Sequential redesign of a minibinder for a translation initiation inhibitor from Pseudomonadota

The target is a translation initiation inhibitor from Pseudomonadota.

Target sequence: MSVEYLSPAGSFTPTGTWSLASRAGDYVFVAGMRGIDPETNALVEGDEDRIRQAFLNMQYIAASEGAGLNDAVRFTVYVTDMDRYRPIVNKVQAELWSGGPYPPRTILEVSALNQDDIFEVEGTFYAPR

Starting binder, 63 residues: FRYIVWISEDFTIAEVYDKNKDETYTGTIKKVQKFNKEVVFVFVEFEDGKLQWFAADLKNLIR

The predicted pose of the binder on its target:
Amino acid sequence: MSVEYLSPAGSFTPTGTWSLASRAGDYVFVAGMRGIDPETNALVEGDEDRIRQAFLNMQYIAASEGAGLNDAVRFTVYVTDMDRYRPIVNKVQAELWSGGPYPPRTILEVSALNQDDIFEVEGTFYAPR
Amino acid sequence: FRYIVWISEDFTIAEVYDKNKDETYTGTIKKVQKFNKEVVFVFVEFEDGKLQWFAADLKNLIR
Repeated sequence: MSVEYLSPAGSFTPTGTWSLASRAGDYVFVAGMRGIDPETNALVEGDEDRIRQAFLNMQYIAASEGAGLNDAVRFTVYVTDMDRYRPIVNKVQAELWSGGPYPPRTILEVSALNQDDIFEVEGTFYAPR
Repeated sequence: FRYIVWISEDFTIAEVYDKNKDETYTGTIKKVQKFNKEVVFVFVEFEDGKLQWFAADLKNLIR
């Protein structure tokens, strides 16, 4: 069994030294997703809309391998201001998971994200072929 | 591996193909979330009560 690096059609093109996702066996590992609008390739305006977009970007990549948000084994959230953004993250998660159940989550505050961004999420998905 | 093969125009019903079982299942769409102009996410409830999100390409609704 080997690791397969994935390049889902119709998604972002990485501009650096990373892949959008990888597969090992039944699991898909999605790279950190920020709230980039896939139509404009720019950060979405507004804290809540941007955070929602980041989760949807992660879901799009996972969906290329047949997984949805309910197939998340776990995910990790990075924010630049815990007090400001964690309530918004919780609200968006309640929306996207229809009030639960929720996968295991790690949330932490970081000093900076690329482009002075506020939020990044990465996740692992159960996606048997 | 499961994926959407058809969605009703009013976004109430979805057909999902399971490649591993070579079977198609019908489900009720409970939520729709736009991703971009071509793709939406649908939250589908099947008759056994299971719920799952799927990506659906809107171009595949028009043949």

Every structure and every change in binding described here is the output of a computational model; none has been measured.

1. The first variant makes three edits to the starting design, which serves as the template: F1W, K34I and F35D. In terms of predicted binding, the combination is a step backward from the template, which stays as it was. In the template, F1 lies in the N-terminal loop against the target's E65 and G66. On strand 3, K34 only grazes L56, while F35 packs against P38, L56, N57 and Y60. The variant has no reliable modelled placement, so its new contacts cannot be read. A likely factor is F35D, which puts a negative charge where an aromatic ring met a largely nonpolar patch, but the three edits are not separated.

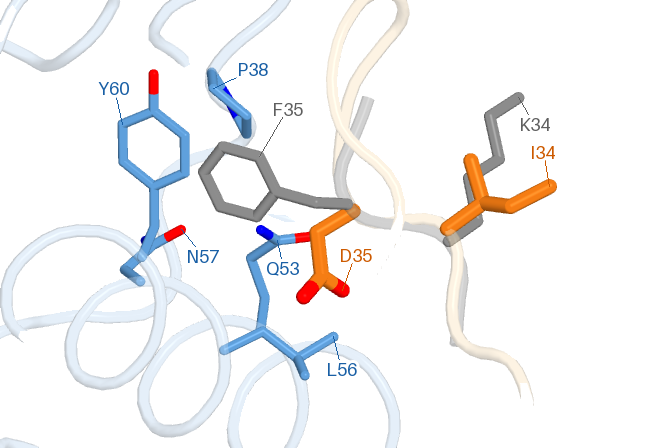
Edits F35D and K34I laid onto the earlier design's pose, with the old side chains in gray, the new ones in orange and target residues P38, Q53, L56, N57 and Y60 in blue. These views use one predicted model apiece and draw its polar contacts as dashes; a bond that most other predictions lack is treated as absent in the text.

2. The next variant carries a single edit on strand 4, F43L. Probably, it leaves the binder holding the target more tightly, at least as modelled, and L43 enters the template. F43 packs against the target's S98; L43 touches S98 and N70 only lightly. Nearby on strand 5, the backbone of the binder's W53 gains a hydrogen bond to N70. The gain therefore does not come from a larger contact at position 43 itself. One inference is that the smaller leucine stays nonpolar while letting the neighboring strand sit closer to N70.

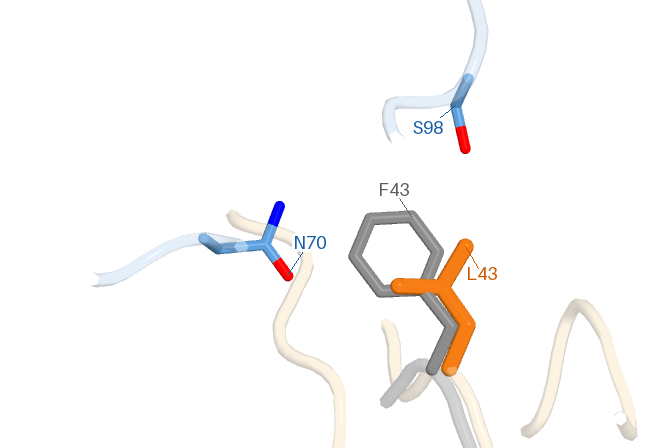
Edit F43L, shown with target residues N70 and S98.

3. Two strand 3 edits come together here, Q33N and N36R. The variant has been compared with the template, and its predicted binding was judged far worse, so neither edit is kept. In the template, Q33 packs against the target's L56 and N36 against E39. No dependable placement emerges for the variant, which leaves the fate of both contacts unknown. Asparagine is shorter than glutamine and may cover L56 less well, but the pair does not show which edit does the damage.

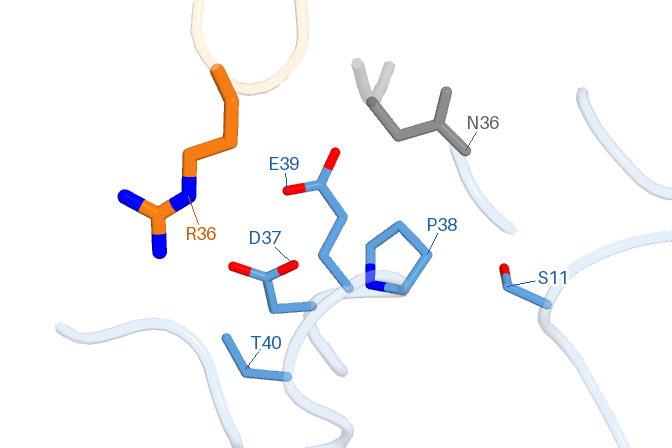
Edit N36R laid onto the earlier design's pose, shown with target residues S11, D37, P38, E39 and T40.

4. This variant combines W6F on strand 1, N36R on strand 3 and V39L on strand 4. Predicted binding after the three edits is stronger, and all of them join the template. Position 6 has no steady contact with the target before or after. The side chain of R36 hydrogen-bonds to the backbone of G10 and to Y60, and packs against Y60 as well as E39, which N36 already met. L39 touches Y60 more lightly than V39 did, and K37 no longer packs against E39. Arginine's length and positive charge plausibly suit a site beside the acidic E39, though the gain belongs to the set.

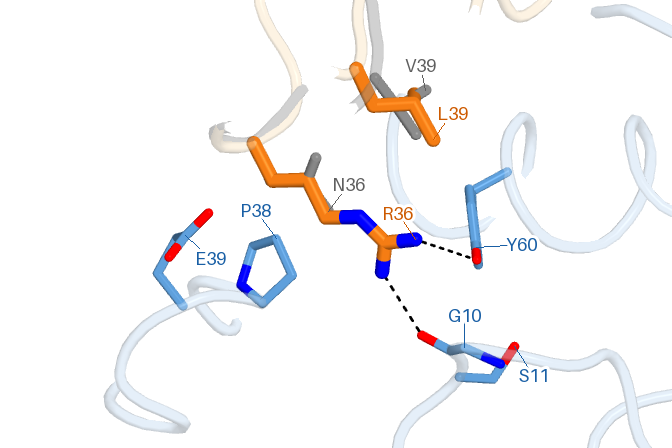
Edits N36R and V39L, shown with target residues G10, S11, P38, E39 and Y60.

5. The fifth variant replaces two aromatic residues, with the edits F1L and F35M. In terms of binding, the model rates it a large step backward from the template, which is unchanged. F1 packs against the target's E65 and G66, and F35 against P38, L56, N57 and Y60. With both rings gone, the binder has no trustworthy modelled position. Leucine and methionine are nonpolar too, so greasiness alone may not be enough here; the flat aromatic faces may matter. Which loss counts for more remains open.

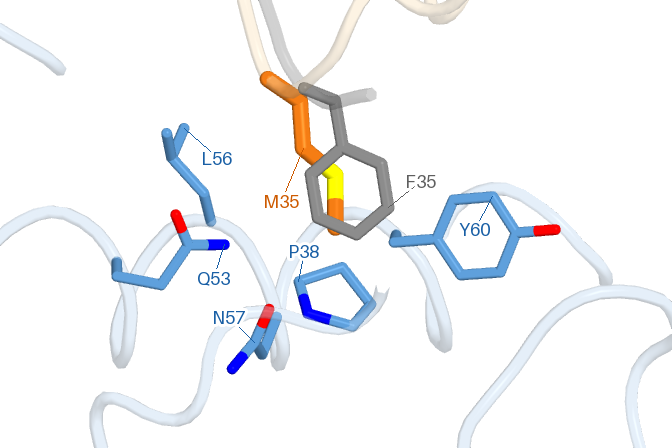
Edit F35M, shown with target residues P38, Q53, L56, N57 and Y60.

6. The edits in this variant are I7L on strand 1 and N20K in a loop. Probably, they leave the binder gripping the target more tightly, according to the prediction, and both are carried forward. Position 7 has no steady contact with the target in either design. N20 grazes R129, whereas K20 packs against it and its side chain hydrogen-bonds to the R129 backbone. Elsewhere, F1 moves from E65 and G66 to Y60 and A63, and Y3 now packs against G66. Lysine's greater length probably helps it reach the R129 backbone, even though the two side chains carry like charges.

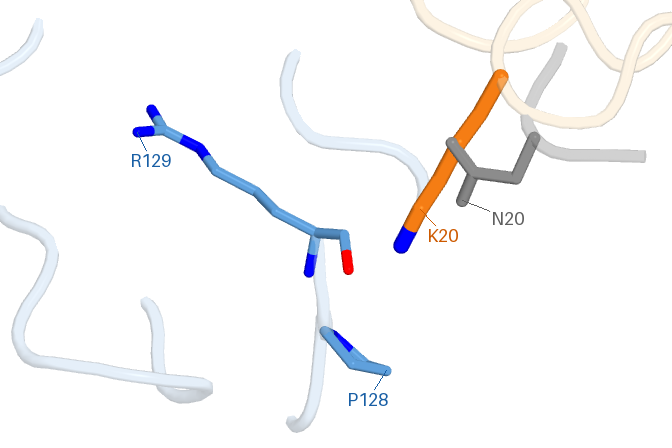
Edit N20K, with the old binder laid onto the new pose, shown with target residues P128 and R129.

7. Two loop positions change in this variant, through F1M and K20D. Set against the template, its predicted binding was judged far worse, and the template stands. F1 now packs against the target's Y60, A63 and S64, while K20 packs against R129 and hydrogen-bonds to its backbone. The variant yields no settled placement, so neither contact can be followed. Aspartate is shorter than lysine and may fail to reach the same backbone, while methionine lacks the ring of F1. The two effects cannot be told apart.

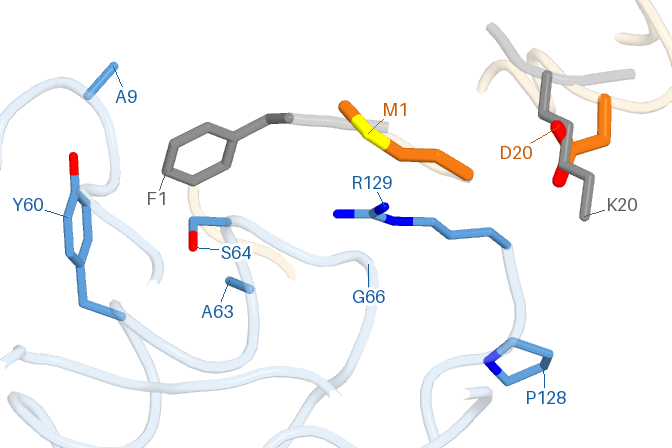
Edits F1M and K20D laid onto the earlier design's pose, shown with target residues A9, Y60, A63, S64, G66, P128 and R129.

8. Here Q33N, on strand 3, is tested alone. Binding after the edit is much weaker in the prediction, and Q33 remains in the template. Q33 packs against the target's L56; for N33 the model gives no placement firm enough to read. As the only edit, Q33N accounts for the predicted loss on this template. The side chain is merely one carbon shorter and keeps its amide, so the size of the drop is surprising, and the contacts do not explain it.

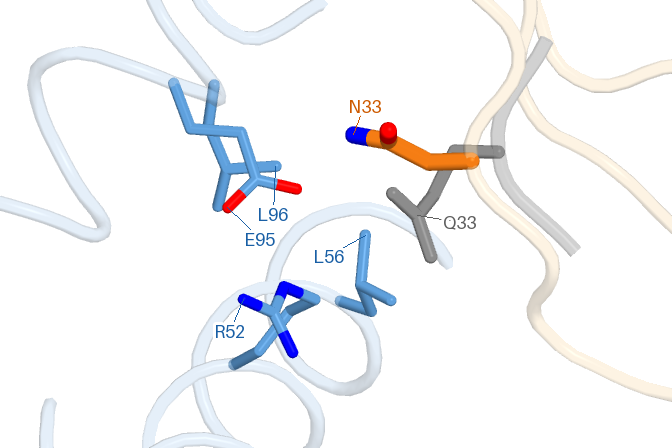
Edit Q33N, shown with target residues R52, L56, E95 and L96.

9. This variant joins K34D and F35L on strand 3 to F41V on strand 4. In terms of predicted binding, it is a large step backward from the template, and none of the edits is kept. D34 grazes the target's L56 just as K34 did. L35 keeps L56 and Y60 but loses P38 and N57. V41 keeps Q59 and Y60, loses L56 and gains A63. The whole pose shifts: F1 leaves Y60 and A63 for L6, S7 and P8, and K20 loses its hydrogen bond to the R129 backbone. The smaller side chains at 35 and 41 probably fill the surface around L56 and Y60 less well, though the edits were not tested singly.

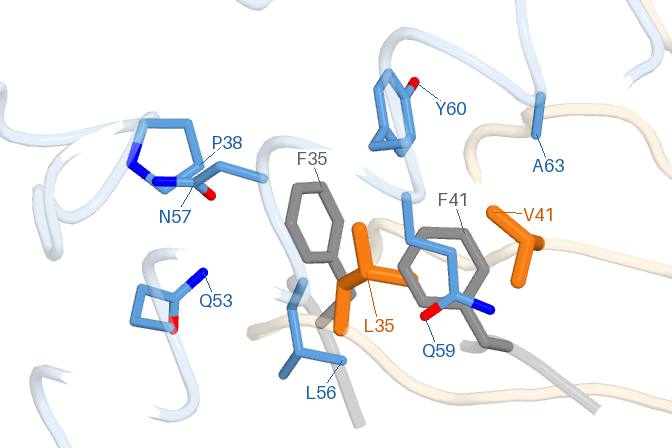
Edits F35L and F41V, shown with target residues P38, Q53, L56, N57, Q59, Y60 and A63.

10. The single edit L43T returns to strand 4. Probably, it leaves the binder holding the target far less tightly, on the model's estimate, so L43 stays. L43 has only a light touch on S98, and T43 has no steady contact at all. The changes reach further: W53 packs against G68 but loses its side-chain hydrogen bond to the L96 backbone, R36 stops packing against Y60, and F41 stops packing against Q59. Threonine is smaller and more polar than leucine, which may unsettle the neighboring contacts.

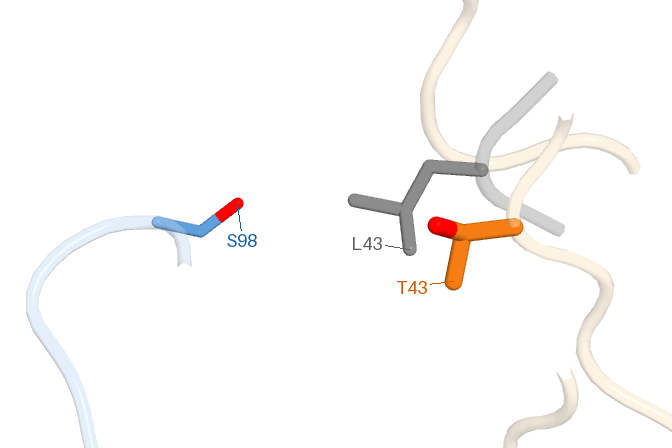
Edit L43T, shown with target residue S98.

11. Two glutamates are introduced in this variant, by I4E on strand 1 and Q52E on strand 5. Compared with the template, its predicted binding was judged better, and both edits are adopted. Position 4 has no steady contact with the target, and E52 grazes N70 as Q52 did. Changes appear elsewhere: F1 gains a backbone-to-backbone hydrogen bond with S64, R2 packs against G66, and the K20 side chain hydrogen-bonds to the P128 backbone. In exchange, Y3 leaves G66, R36 leaves P38, and K31 loses its hydrogen bond to the E95 backbone. The contacts of the edited residues do not explain the gain.

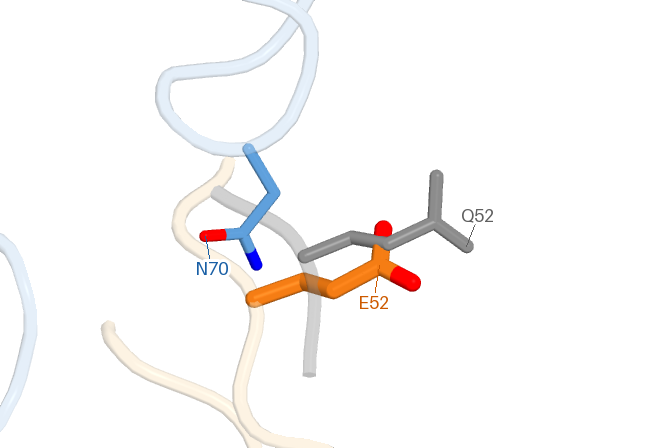
Edit Q52E, shown with target residue N70.

12. Next come F1E and R2I in the N-terminal loop, with R36F on strand 3. Binding after these edits is much weaker by prediction, and the template keeps all three original residues. F1 packs against the target's Y60, A63 and S64, and R2 against G66. R36 packs against G10 and E39, and its side chain hydrogen-bonds to the G10 backbone and to Y60. The variant has no reliable placement. Phenylalanine has neither the charge nor the hydrogen-bonding ability of arginine, a plausible cost beside E39, but the other two edits may contribute.

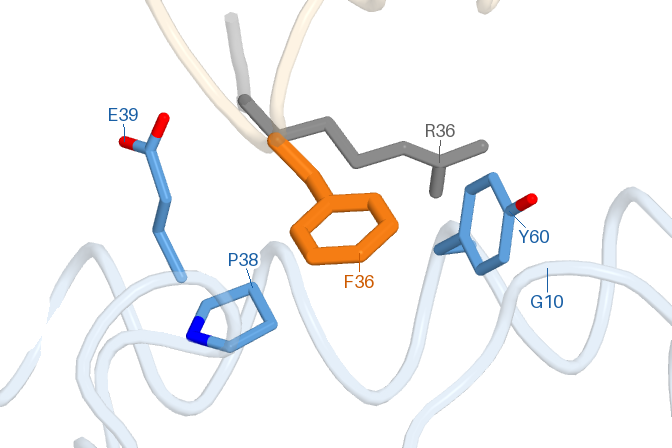
Edit R36F, shown with target residues G10, P38, E39 and Y60.

13. This variant pairs R2Q in the N-terminal loop with L51A on strand 5. In terms of binding, it is predicted to be a step backward from the template, which does not change. Q2 merely grazes G66, where R2 packs. The backbone of L51 hydrogen-bonds to the target's N70, while A51 touches N70 only lightly. F1 also loses its backbone bond with S64, and K20 its packing against R129. Two gains, a side-chain hydrogen bond from K31 to the E95 backbone and one between E52 and N70, evidently do not compensate. Both new side chains are smaller, which may loosen this edge of the interface.

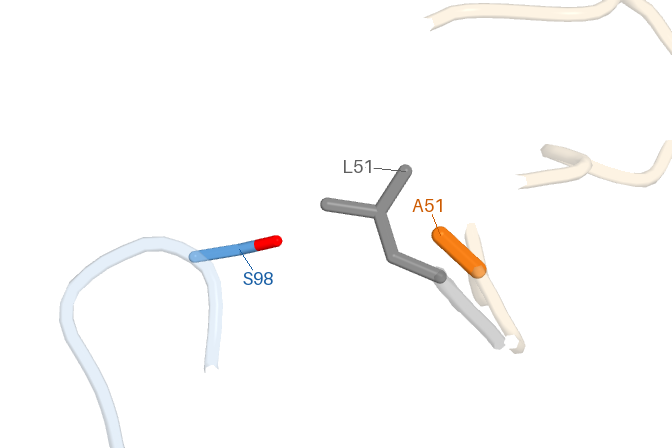
Edit L51A, shown with target residue S98.

14. F1V and F35M are the edits here. Probably, they leave the binder holding the target far less tightly, as the model sees it, and both phenylalanines stay. F1 packs against Y60, A63 and S64 and shares a backbone hydrogen bond with S64; F35 packs against P38, L56, N57 and Y60. No dependable position is found for the variant. As when leucine stood at position 1, two aromatic rings disappear together, so the loss fits a need for aromatic side chains without assigning it to either site.

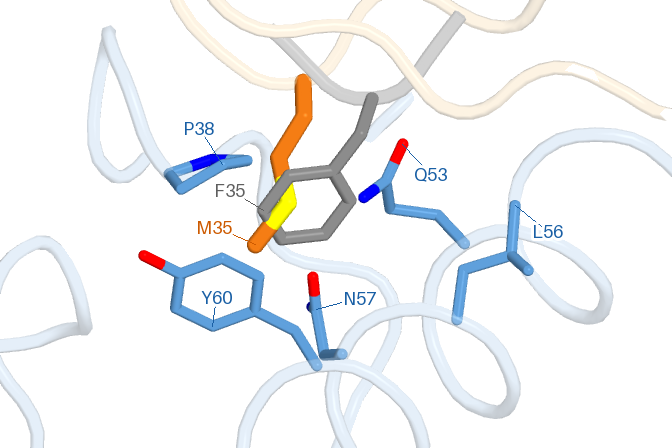
Edit F35M, shown with target residues P38, Q53, L56, N57 and Y60.

15. Three edits meet in this variant: Q33N on strand 3, V40I on strand 4 and A55V on strand 5. Against the template, its predicted binding was judged better, and all three are carried forward. N33 packs against the target's L56, as Q33 did. Position 40 has no steady contact in either design. V55 packs against Y60, which A55 did not reach, and valine's extra bulk is a plausible help. R36 now packs against P38 and forms a salt bridge with E39, but loses its hydrogen bond to Y60. K20 stops packing against R129, and the L51 backbone loses its bond to N70. Q33N thus appears tolerable in this setting, although it was costly alone on an earlier template.

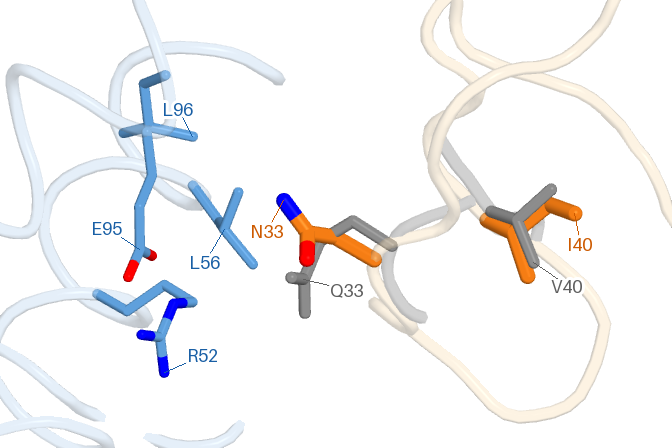
Edits Q33N and V40I, shown with target residues R52, L56, E95 and L96.

16. The last variant combines F1Y in the N-terminal loop, L39F on strand 4 and L51V on strand 5. Binding after the edits is much weaker in the model's estimate, and the template stands. F1 packs against Y60, A63 and S64 and bonds to S64 through its backbone; L39 packs against Y60; L51 grazes N70 and S98. The variant has no settled placement. Tyrosine keeps the ring but adds a polar hydroxyl, and phenylalanine is bulkier than leucine, so either could fit poorly. Nothing here separates them.

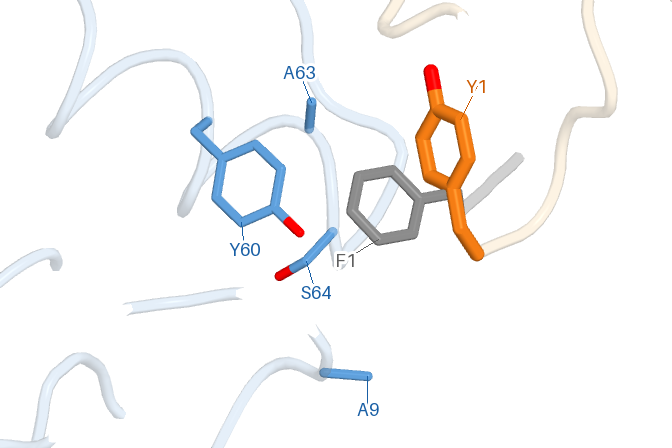
Edit F1Y, shown with target residues A9, Y60, A63 and S64.

The best design overall is therefore the variant from the fifteenth trial, predicted to bind far better than the starting design.

Final binder: FRYEVFLSEDFTIAEVYDKKKDETYTGTIKKVNKFRKELIFVLVEFEDGKLEWFVADLKNLIR

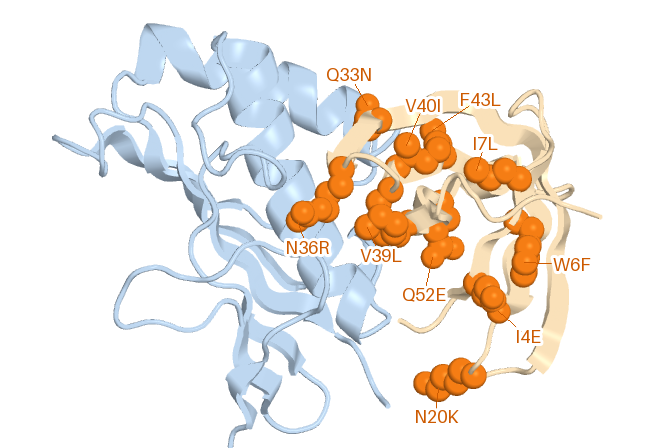
The whole final complex, with the target in pale blue, the binder in pale orange and the side chains that differ from the start as orange spheres.

Taken together, the predictions favor a binder that covers the target's L56 and Y60 with nonpolar, mostly aromatic side chains. F35 and F41 carry this contact, helped by L39 and V55. Every replacement tried at F35 (aspartate, methionine, leucine) accompanies a loss, as does valine at 41, though always alongside other edits. F1 belongs to the same surface, beside Y60, A63 and S64; none of its six substitutes appears in a better variant, but none was tested alone. W53, never varied, packs against L96 and hydrogen-bonds to its backbone.

Around this core, the predictions favor long, positively charged side chains at two places: arginine at 36, near G10 and the acidic E39, and lysine at 20, which reaches the backbone at the target's C-terminal end. Position 43 gives the clearest lesson, since both of its edits were made singly: leucine is favored over phenylalanine, and threonine is strongly disfavored. Position 33 depends on context, so asparagine there is best judged together with its surroundings. The changes to avoid are a charge or a smaller side chain at 35, a short polar residue at 43 and, with less certainty, the loss of arginine at 36 or of phenylalanine at 1.